Designing a nanobody against a Croceicoccus lipoyl-binding domain

The target was a lipoyl-binding domain-containing protein from Croceicoccus, possibly just one domain of it: MTAVVVPADLWDDGSTAVLGTWLFSDGEQVTEGAIIAEVMRDKASYEIAAPASGTLRTHVAEDDEIALGAAIGTIE

The starting nanobody, numbered sequentially along its chain: QVQLVESGGGLVQAGGSLRLSCAASGFDISKDHNHWYRQAPGKEREWVAAILAKHGHTHYADSVKGRFTISRDNAKNTVYLQMNSLKPEDTAVYYCNVMQKNKGKPPERYWGQGTQVTVSS

Co-folded model of the target and the binder:
């Protein structure tokens, strides 16, 4: 089981972000390196890649506020 | 009935280009996220690119970034993958994929049958 973590260093001012889009749904198979989510701050977006292959479990919904370094899901 | 049909594969020399098409029927392609995958012989299926329904944002695997471009033509209900600067490592069967979201049903992901791309050195 591998955590899907928003990198702590996506931007340098420490502000929070929003989960903008899941590219895959809870329960779907994903492959390592696939872009599985967009994390957004203001009008900028950042890609979140799957850290491993497996079943995606989402822990946050689209539009939820999230902190850098937070776990937003797991790969099982 | 949702159907996806890939076409445009073939044999091409390294450095060449191909454009793959994924013609969709039974749903509106613009309302769902659309993906391309590939699978080389003896390897696991690998995600390649996506185009999102919302905003039309595109995303690419590192191995193809800068060389491949995903796009769609809503009038033709078709997704494309323009593949430039092809390498032998790009040899694979390419599949398109969509997740259909319908009211009152669980979302389902649909796959095409695939189109072979072979890049010779």
């Amino acid at each position: 089981m591998t955590a899907v973590v928003v990198p702590a260093d996506l931007w340098d001012d420490g502000s929070t972000a929003v989960l903008g889009t899941w590219l895959f749904s809870d329960g779907e198979q994903v492959t390592e390196g696939a872009i599985i989510a967009e994390v957004m701050r203001d009008k900028a977006s950042y890609e979140i890649a799957a850290p491993a292959s497996g079943t995606l479990r989402t822990h946050v919904a689209e539009d939820d506020e999230i902190a850098l370094g937070a776990a937003i899901g797991t790969i099982e | 009935q949702v159907q996806l049909v890939e076409s445009g594969g073939g044999l091409v020399q390294a450095g060449g280009s191909l454009r793959l098409s994924c013609a969709a029927s039974g749903f509106d392609i613009s309302k769902d996220h659309n993906h391309w995958y590939r699978q080389a012989p003896g390897k696991e299926r690998e995600w390649v690119a996506a185009i999102l329904a919302k905003h039309g944002h595109t995303h690419y695997a590192d191995s193809v970034k800068g060389r491949f471009t995903i796009s769609r033509d809503n009038a033709k209900n078709t997704v494309y993958l323009q593949m430039n600067s092809l390498k032998p490592e790009d040899t694979a069967v390419y599949y398109c994929n969509v997740m259909q979201k319908n009211k009152g049903k669980p979302p389902e992901r649909y796959w095409g049958q695939g189109t072979q791309v072979t890049v010779s050195s």

Every structure and outcome here came from prediction, with no affinity measured.

Variant 1 combined p.His33Tyr, p.Met99Leu and p.Arg109Lys. In CDR1, His33 grazed target Thr21 and Trp22; in CDR3, Met99 lay against target Ser25 and Arg109 formed a salt bridge with target Glu28. The takeaway: predicted binding deteriorated sharply. No reliable pose emerged, so the cause stayed unclear.

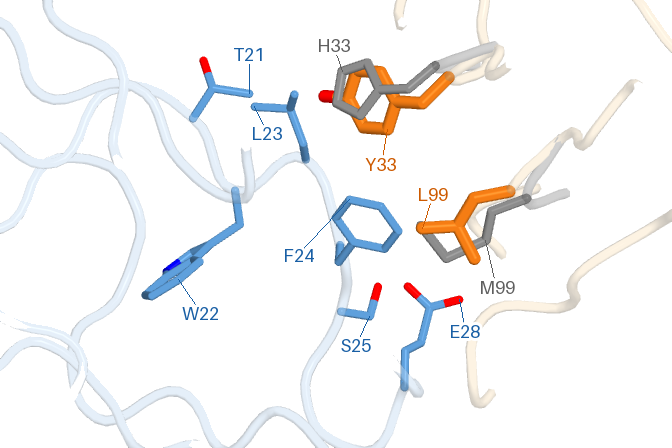
p.His33Tyr and p.Met99Leu on the earlier pose, with old side chains gray, new ones orange, and target Thr21, Trp22, Ser25 and Glu28 blue. Throughout, dashed lines are the polar contacts of just the one model drawn; the description keeps to bonds found in a majority of the models.

Variant 2 carried p.His59Lys in CDR2. His59 rested on target Leu23 and Ile35 and hydrogen-bonded to target Glu38 and Glu47. My read was a probable large loss in predicted affinity. The complex could not be modelled confidently. Lysine suits acidic neighbours, so this site presumably needed the ring's shape and bonding geometry.

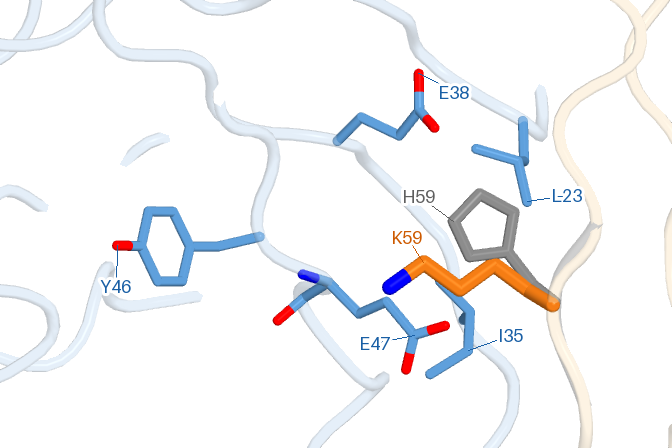
p.His59Lys on the earlier pose, near target Leu23, Ile35, Glu38 and Glu47.

Variant 3, p.Arg109Ser, replaced the arginine paired with target Glu28. Modelled with the target, it was seemingly a much stronger binder, and became the running best. Ser109 made no lasting contact, but binder His33 gained a hydrogen bond to the target's Trp22 backbone and binder Met99 settled against Glu28. Perhaps the long arginine had obstructed a better fit.

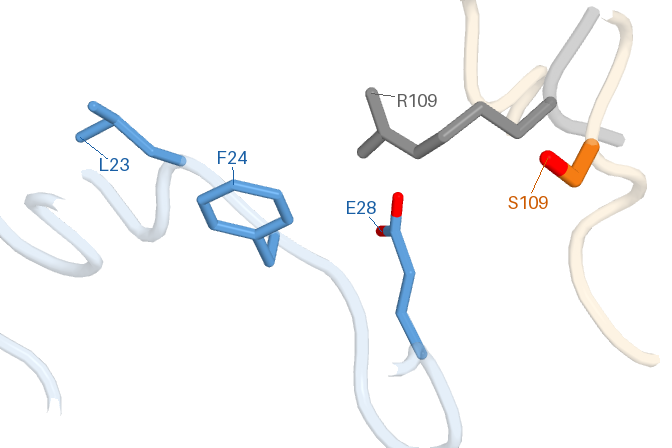
p.Arg109Ser with target Leu23, Phe24 and Glu28.

Variant 4 brought p.Ala50Met and p.Leu52Phe to CDR2 and p.Lys101Asn to CDR3. Ala50 brushed target Leu23, Leu52 sat against target Thr21, Leu23 and Glu38, and Lys101 had no steady partner. With these in the binder, predicted affinity fell steeply. No trustworthy pose remained; enlarging both side chains beside Leu23 may have crowded it.

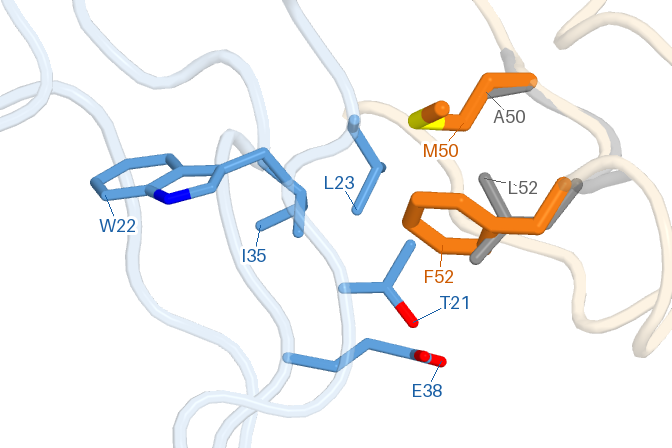
p.Ala50Met and p.Leu52Phe on the earlier pose, near target Thr21, Leu23 and Glu38.

Variant 5 combined p.His35Trp, p.His57Glu and p.Pro107Thr. In CDR1, His35 bonded to the target's Leu23 backbone and touched Phe24. In CDR2, His57 bonded to target Glu38, while CDR3's Pro107 skimmed target Ser25 and Asp26. The set appeared to compromise predicted binding severely, leaving the pose unsettled. Tryptophan's bulk and repulsion between glutamates were both plausible causes.

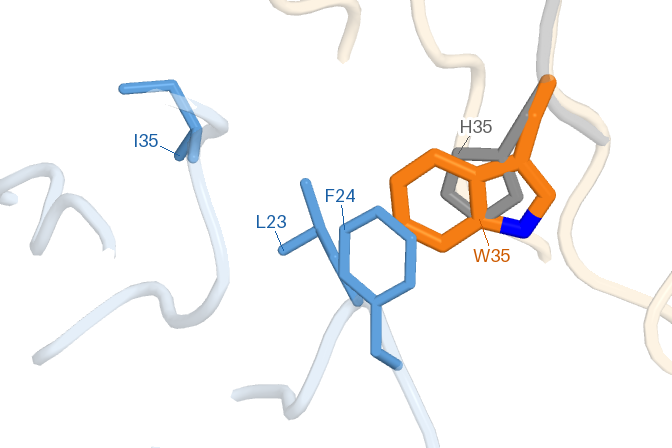
p.His35Trp on the earlier pose, near target Leu23, Phe24 and Ile35.

Variant 6, p.Pro107Tyr, changed only that proline at the edge of target Ser25 and Asp26. The takeaway was that predicted binding deteriorated. Tyr107 did lie against Ser25, but an aromatic ring may have been a poor match for this polar stretch.

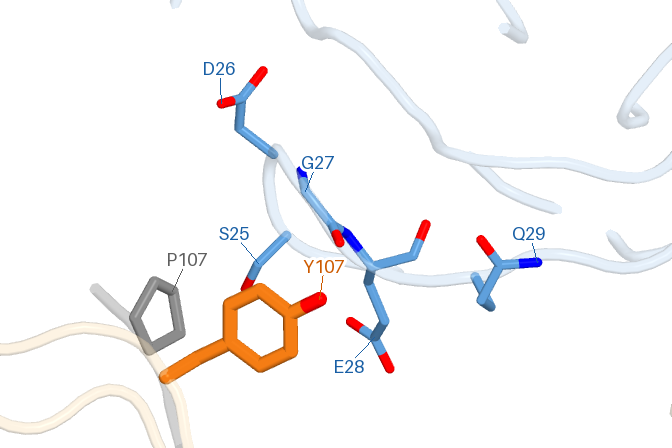
p.Pro107Tyr beside target Ser25 through Gln29.

Variant 7 paired p.His57Leu with p.His59Phe. Both histidines hydrogen-bonded to target Glu38, and His59 also to Glu47. I read it as probably a heavy loss in predicted affinity. The pose was uncertain, but neither replacement can donate a side-chain hydrogen bond, which likely left those carboxylates without partners.

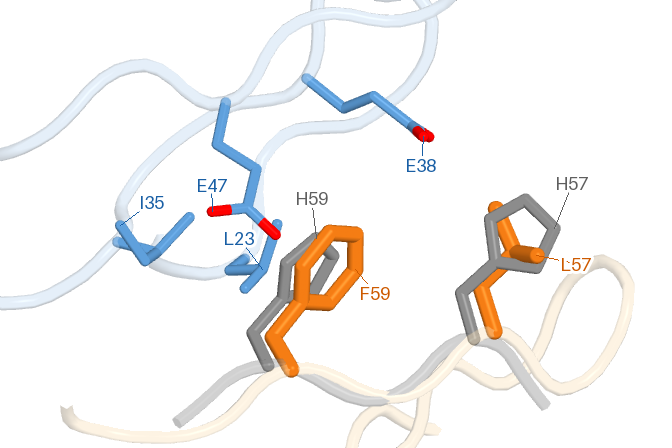
p.His57Leu and p.His59Phe with target Leu23, Ile35, Glu38 and Glu47.

Variant 8 carried p.Leu52Val and p.Pro107Val. Leu52 touched target Thr21, Leu23 and Glu38; Pro107 only grazed Ser25 and Asp26. The modelled variant seemed about as good a binder, and the running best stayed. Val52 kept only Leu23, Val107 reached target Glu28, and binder Met99 met target Phe24. Gains and losses may have cancelled.

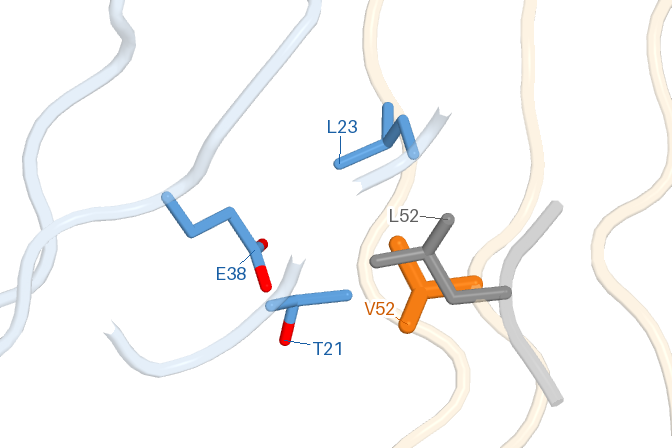
p.Leu52Val with target Thr21, Leu23 and Glu38.

Variant 9 combined p.His33Asn, p.Leu52Val and p.Met99Ala. His33 bonded to the target's Trp22 backbone, Leu52 lay over target Thr21, Leu23 and Glu38, and Met99 touched target Glu28. With these changes predicted affinity rose, making this the running best.

Asn33 bonded to the backbones of both Trp22 and Leu23. Val52 kept Thr21 and Leu23, and Ala99 kept Glu28. Binder His57 lost its packing against Glu38, but CDR2's Lys54 gained a bond to the target's Gly20 backbone and a salt bridge with Glu62. A compact amide suits exposed backbone, though no change could be credited alone.

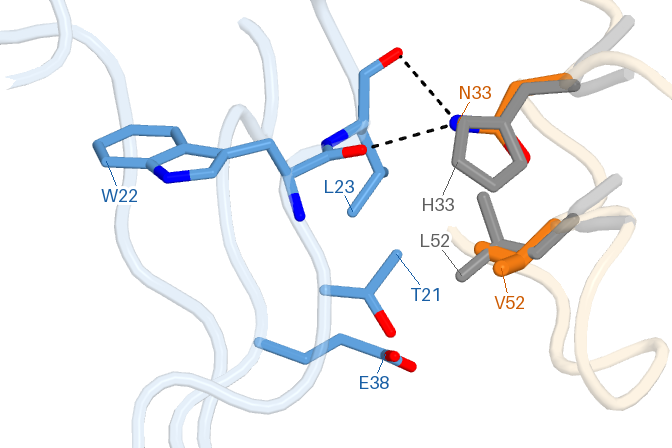
p.His33Asn and p.Leu52Val with target Thr21, Trp22, Leu23 and Glu38.

Variant 10 added p.Asp32Tyr and p.Pro107Val. Asp32, in CDR1, had no steady partner, while Pro107 now lay against target Ser25, Gly27 and Glu28. The pair appeared to boost predicted binding and was carried forward as the running best. Tyr32 also stayed off the target, Val107 kept Gly27 and Glu28, and binder Lys101 picked up Ser25. These contacts explained little; removing a negative charge may have helped against an acidic target.

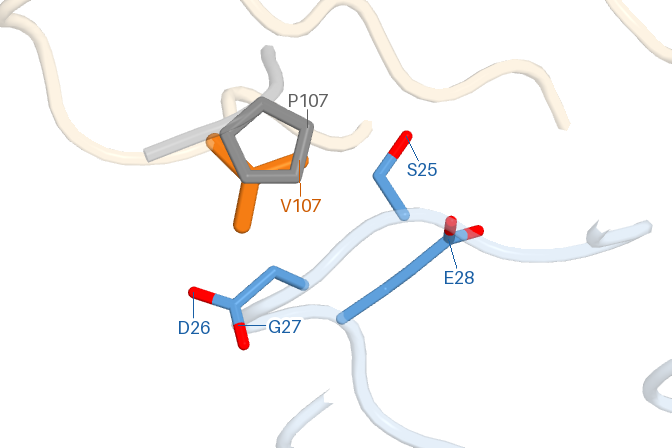
p.Pro107Val beside target Ser25 through Glu28.

Variant 11 tried p.Ala99Tyr and p.Val107Ala. Both old residues touched target Glu28, and Val107 also Gly27. The takeaway: predicted binding held steady, so neither change was kept. Tyr99 lay against target Ser25 and Glu28 and bonded to the Gly27 backbone, while binder Lys101 traded Ser25 for a salt bridge with target Asp26. Ala107 lost contact, perhaps offsetting those additions.

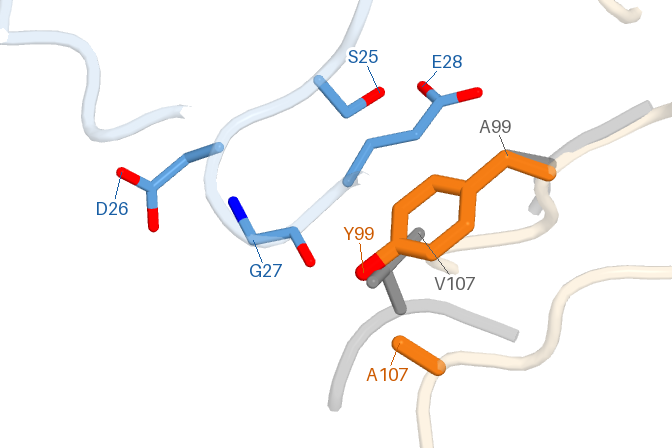
p.Ala99Tyr and p.Val107Ala beside target Ser25 through Glu28.

Variant 12 combined p.Asn33Ile, p.His35Tyr and p.Lys54Thr. All the old residues bonded to target backbone: Asn33 at Trp22 and Leu23, His35 at Leu23, and Lys54 at Gly20, alongside its Glu62 salt bridge. My read was a likely major loss in predicted affinity. The pose shifted. Tyr35 kept its bond, but Ile33 only skimmed the target and Thr54 let go, suggesting that polar anchors had held the binder in register.

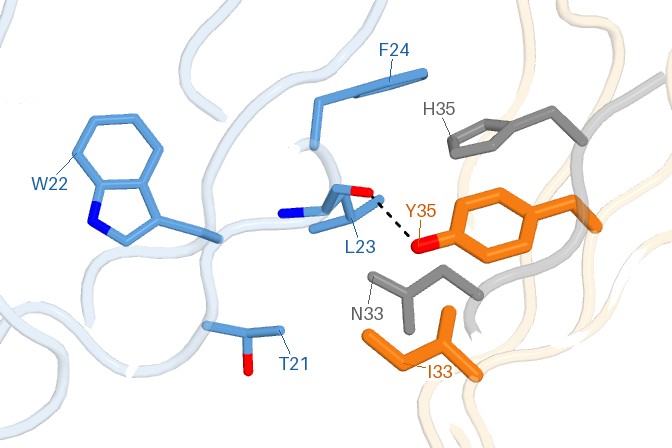
p.Asn33Ile and p.His35Tyr beside target Thr21 through Phe24.

Variant 13, p.Asn33Tyr, changed just the asparagine bonded to the target's Trp22 and Leu23 backbones. In the model it was seemingly a far weaker binder. Tyr33 kept the Trp22 bond but merely leaned on Thr21 and Leu23. Binder Ala99 and Lys101 left target Glu28 and Ser25, the lysine pairing with Glu62 instead. The larger ring probably disturbed the neighbouring CDR3.

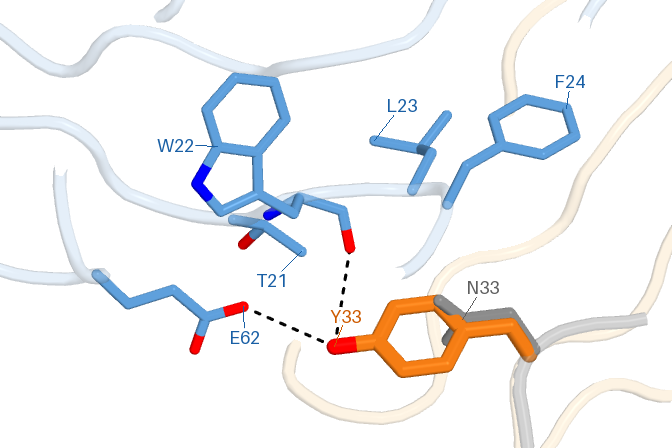
p.Asn33Tyr with target Thr21, Trp22, Leu23 and Glu62.

Variant 14 carried p.Lys31Glu, p.Lys54Ser and p.Val107Pro. Lys31, in CDR1, had no regular partner, Lys54 held target Gly20 and Glu62, and Val107 touched target Gly27 and Glu28. With these in place, predicted affinity dropped a long way. Pro107 preserved valine's contacts, while neither Glu31 nor Ser54 engaged. I suspected the lost Lys54 anchor and the more negative charge.

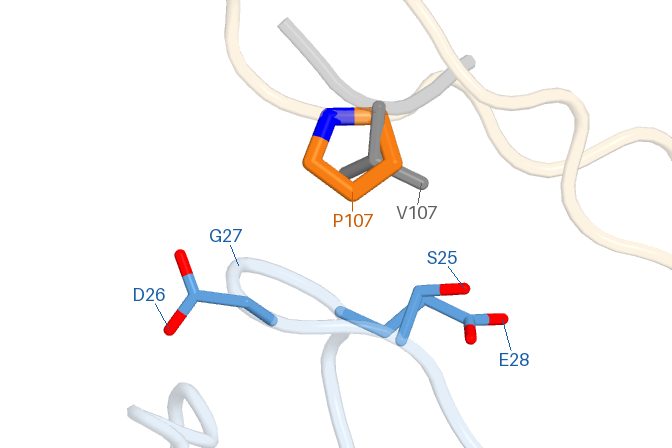
p.Val107Pro beside target Ser25 through Glu28.

Variant 15, p.Val107Tyr, replaced the valine resting on target Gly27 and Glu28. It appeared to compromise predicted binding badly. Tyr107 touched the same residues and binder Val52 reached target Thr21, but binder Ala99 lost Glu28. As in variant 6, tyrosine seemed too bulky here.

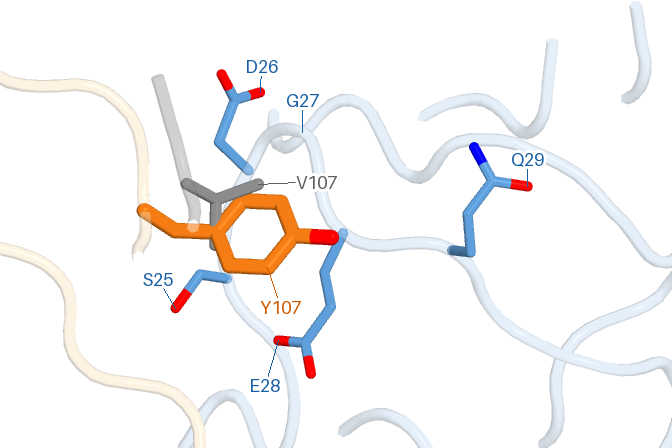
p.Val107Tyr beside target Ser25 through Gln29.

Variant 16 paired p.Lys54Glu with p.Val107Ala. Lys54 engaged target Gly20 and Glu62; Val107 met target Gly27 and Glu28. The takeaway was a steep decline in predicted binding. Glu54 found no partner and Ala107 only brushed target Asp26. Binder His55 lost its bonds to target Thr21 and Glu38, and framework Lys65 its salt bridge with target Glu47. Since Ala107 had been tolerated in variant 11, albeit with Tyr99, charge reversal near Glu62 was the likelier cause.

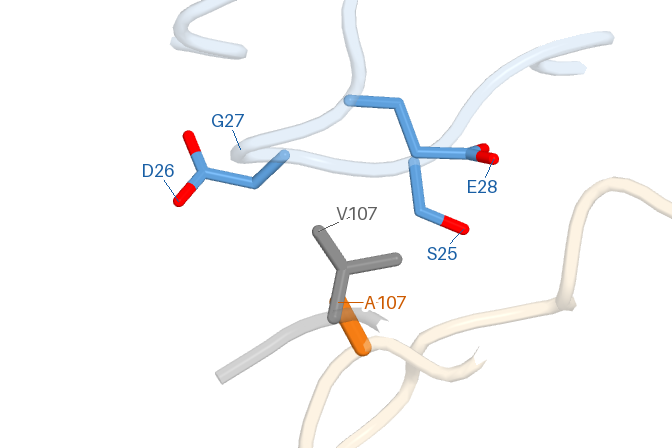
p.Val107Ala beside target Ser25 through Glu28.

Variant 17 combined p.His35Met and p.His59Leu. Both histidines touched target Leu23, with His35 bonded to its backbone and His59 to Glu38 and Glu47. I read this as probably a large loss in predicted affinity. No dependable pose was found; greasy side chains presumably could not stand in for those hydrogen bonds.

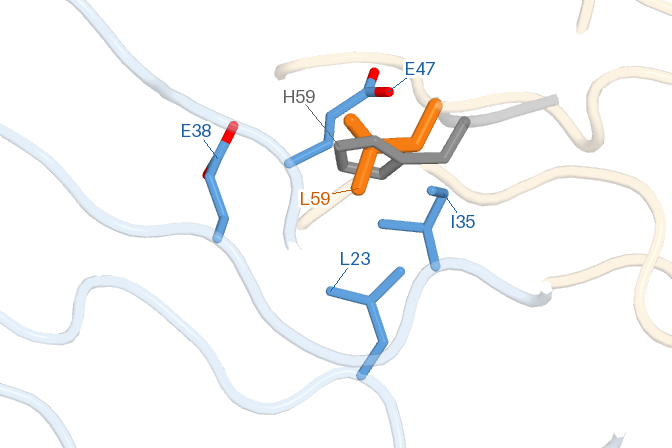
p.His59Leu with target Leu23, Ile35, Glu38 and Glu47.

Variant 18 carried p.Lys54Glu, p.His59Trp and p.Ala99Met. Lys54 paired with target Glu62, His59 bridged target Glu38 and Glu47, and Ala99 touched target Glu28. The modelled variant looked a much weaker binder, with no convincing pose. Charge repulsion at 54 and an oversized ring at 59 could each have contributed.

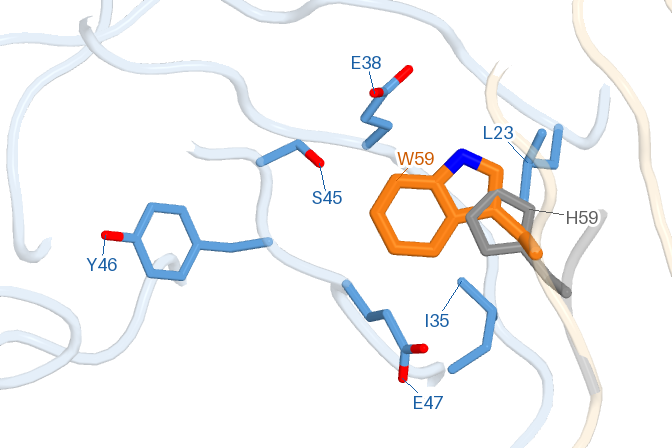
p.His59Trp with target Leu23, Ile35, Glu38 and Glu47.

Variant 19 combined p.Asn33Tyr, p.His35Met and p.His55Ala. Asn33 and His35 held the target's backbone at Trp22 and Leu23, while CDR2's His55 bonded to target Thr21 and Glu38. With all three changed, predicted affinity plunged and the pose became uncertain. Tyr33 had already fared badly alone, and losing both histidines likely removed further support.

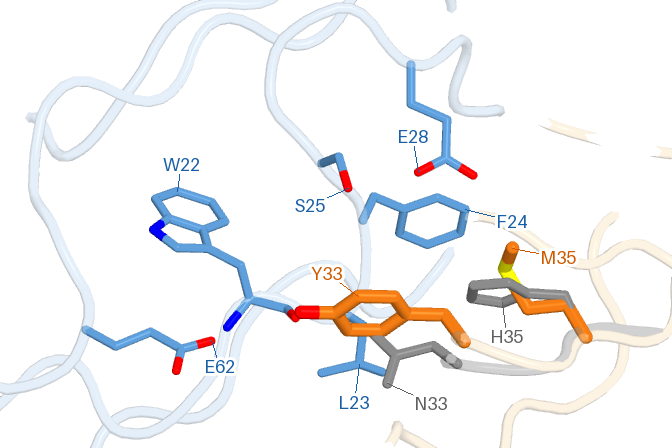
p.Asn33Tyr and p.His35Met on the earlier pose, near target Trp22, Leu23 and Phe24.

The best design overall was variant 10, with a confidently modelled interface and far better predicted binding than the start. It carried p.Asp32Tyr, p.His33Asn, p.Leu52Val, p.Met99Ala, p.Pro107Val and p.Arg109Ser: QVQLVESGGGLVQAGGSLRLSCAASGFDISKYNNHWYRQAPGKEREWVAAIVAKHGHTHYADSVKGRFTISRDNAKNTVYLQMNSLKPEDTAVYYCNVAQKNKGKPVESYWGQGTQVTVSS

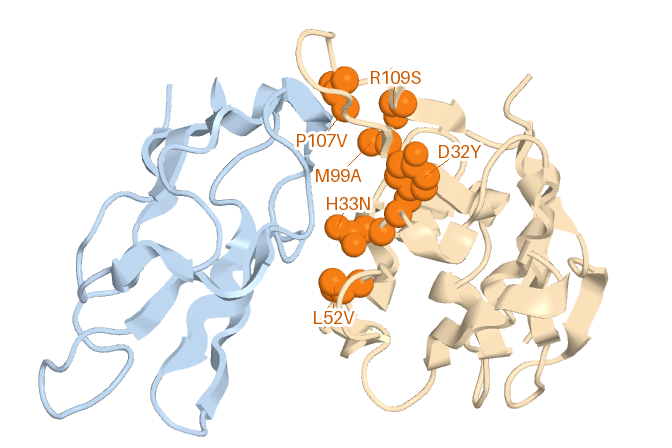
The final complex, with the target pale blue, the binder pale orange and the changed side chains as orange spheres.

So what did this target want? The predictions favored compact hydrogen-bonding side chains, binder Asn33 and His35, along its Trp22 and Leu23 backbone. They favored binder His55, His57 and His59 around target Glu38, and Lys54 and Lys65 opposite target Glu62 and Glu47. Binder Val52 and framework Trp47 supplied hydrophobic contact, with target Leu23 and with Ala34 and Ile35 respectively. Near target Glu28, the predictions favored a modest side chain such as valine at binder position 107, and serine over arginine at 109 despite the lost salt bridge; position 99 seemed more forgiving.

The predictions disfavored tyrosine at binder positions 33 and 107, and every variant that replaced His35, His59 or Lys54 or added an acidic residue. Many of those changes came in groups, so their individual costs remained uncertain.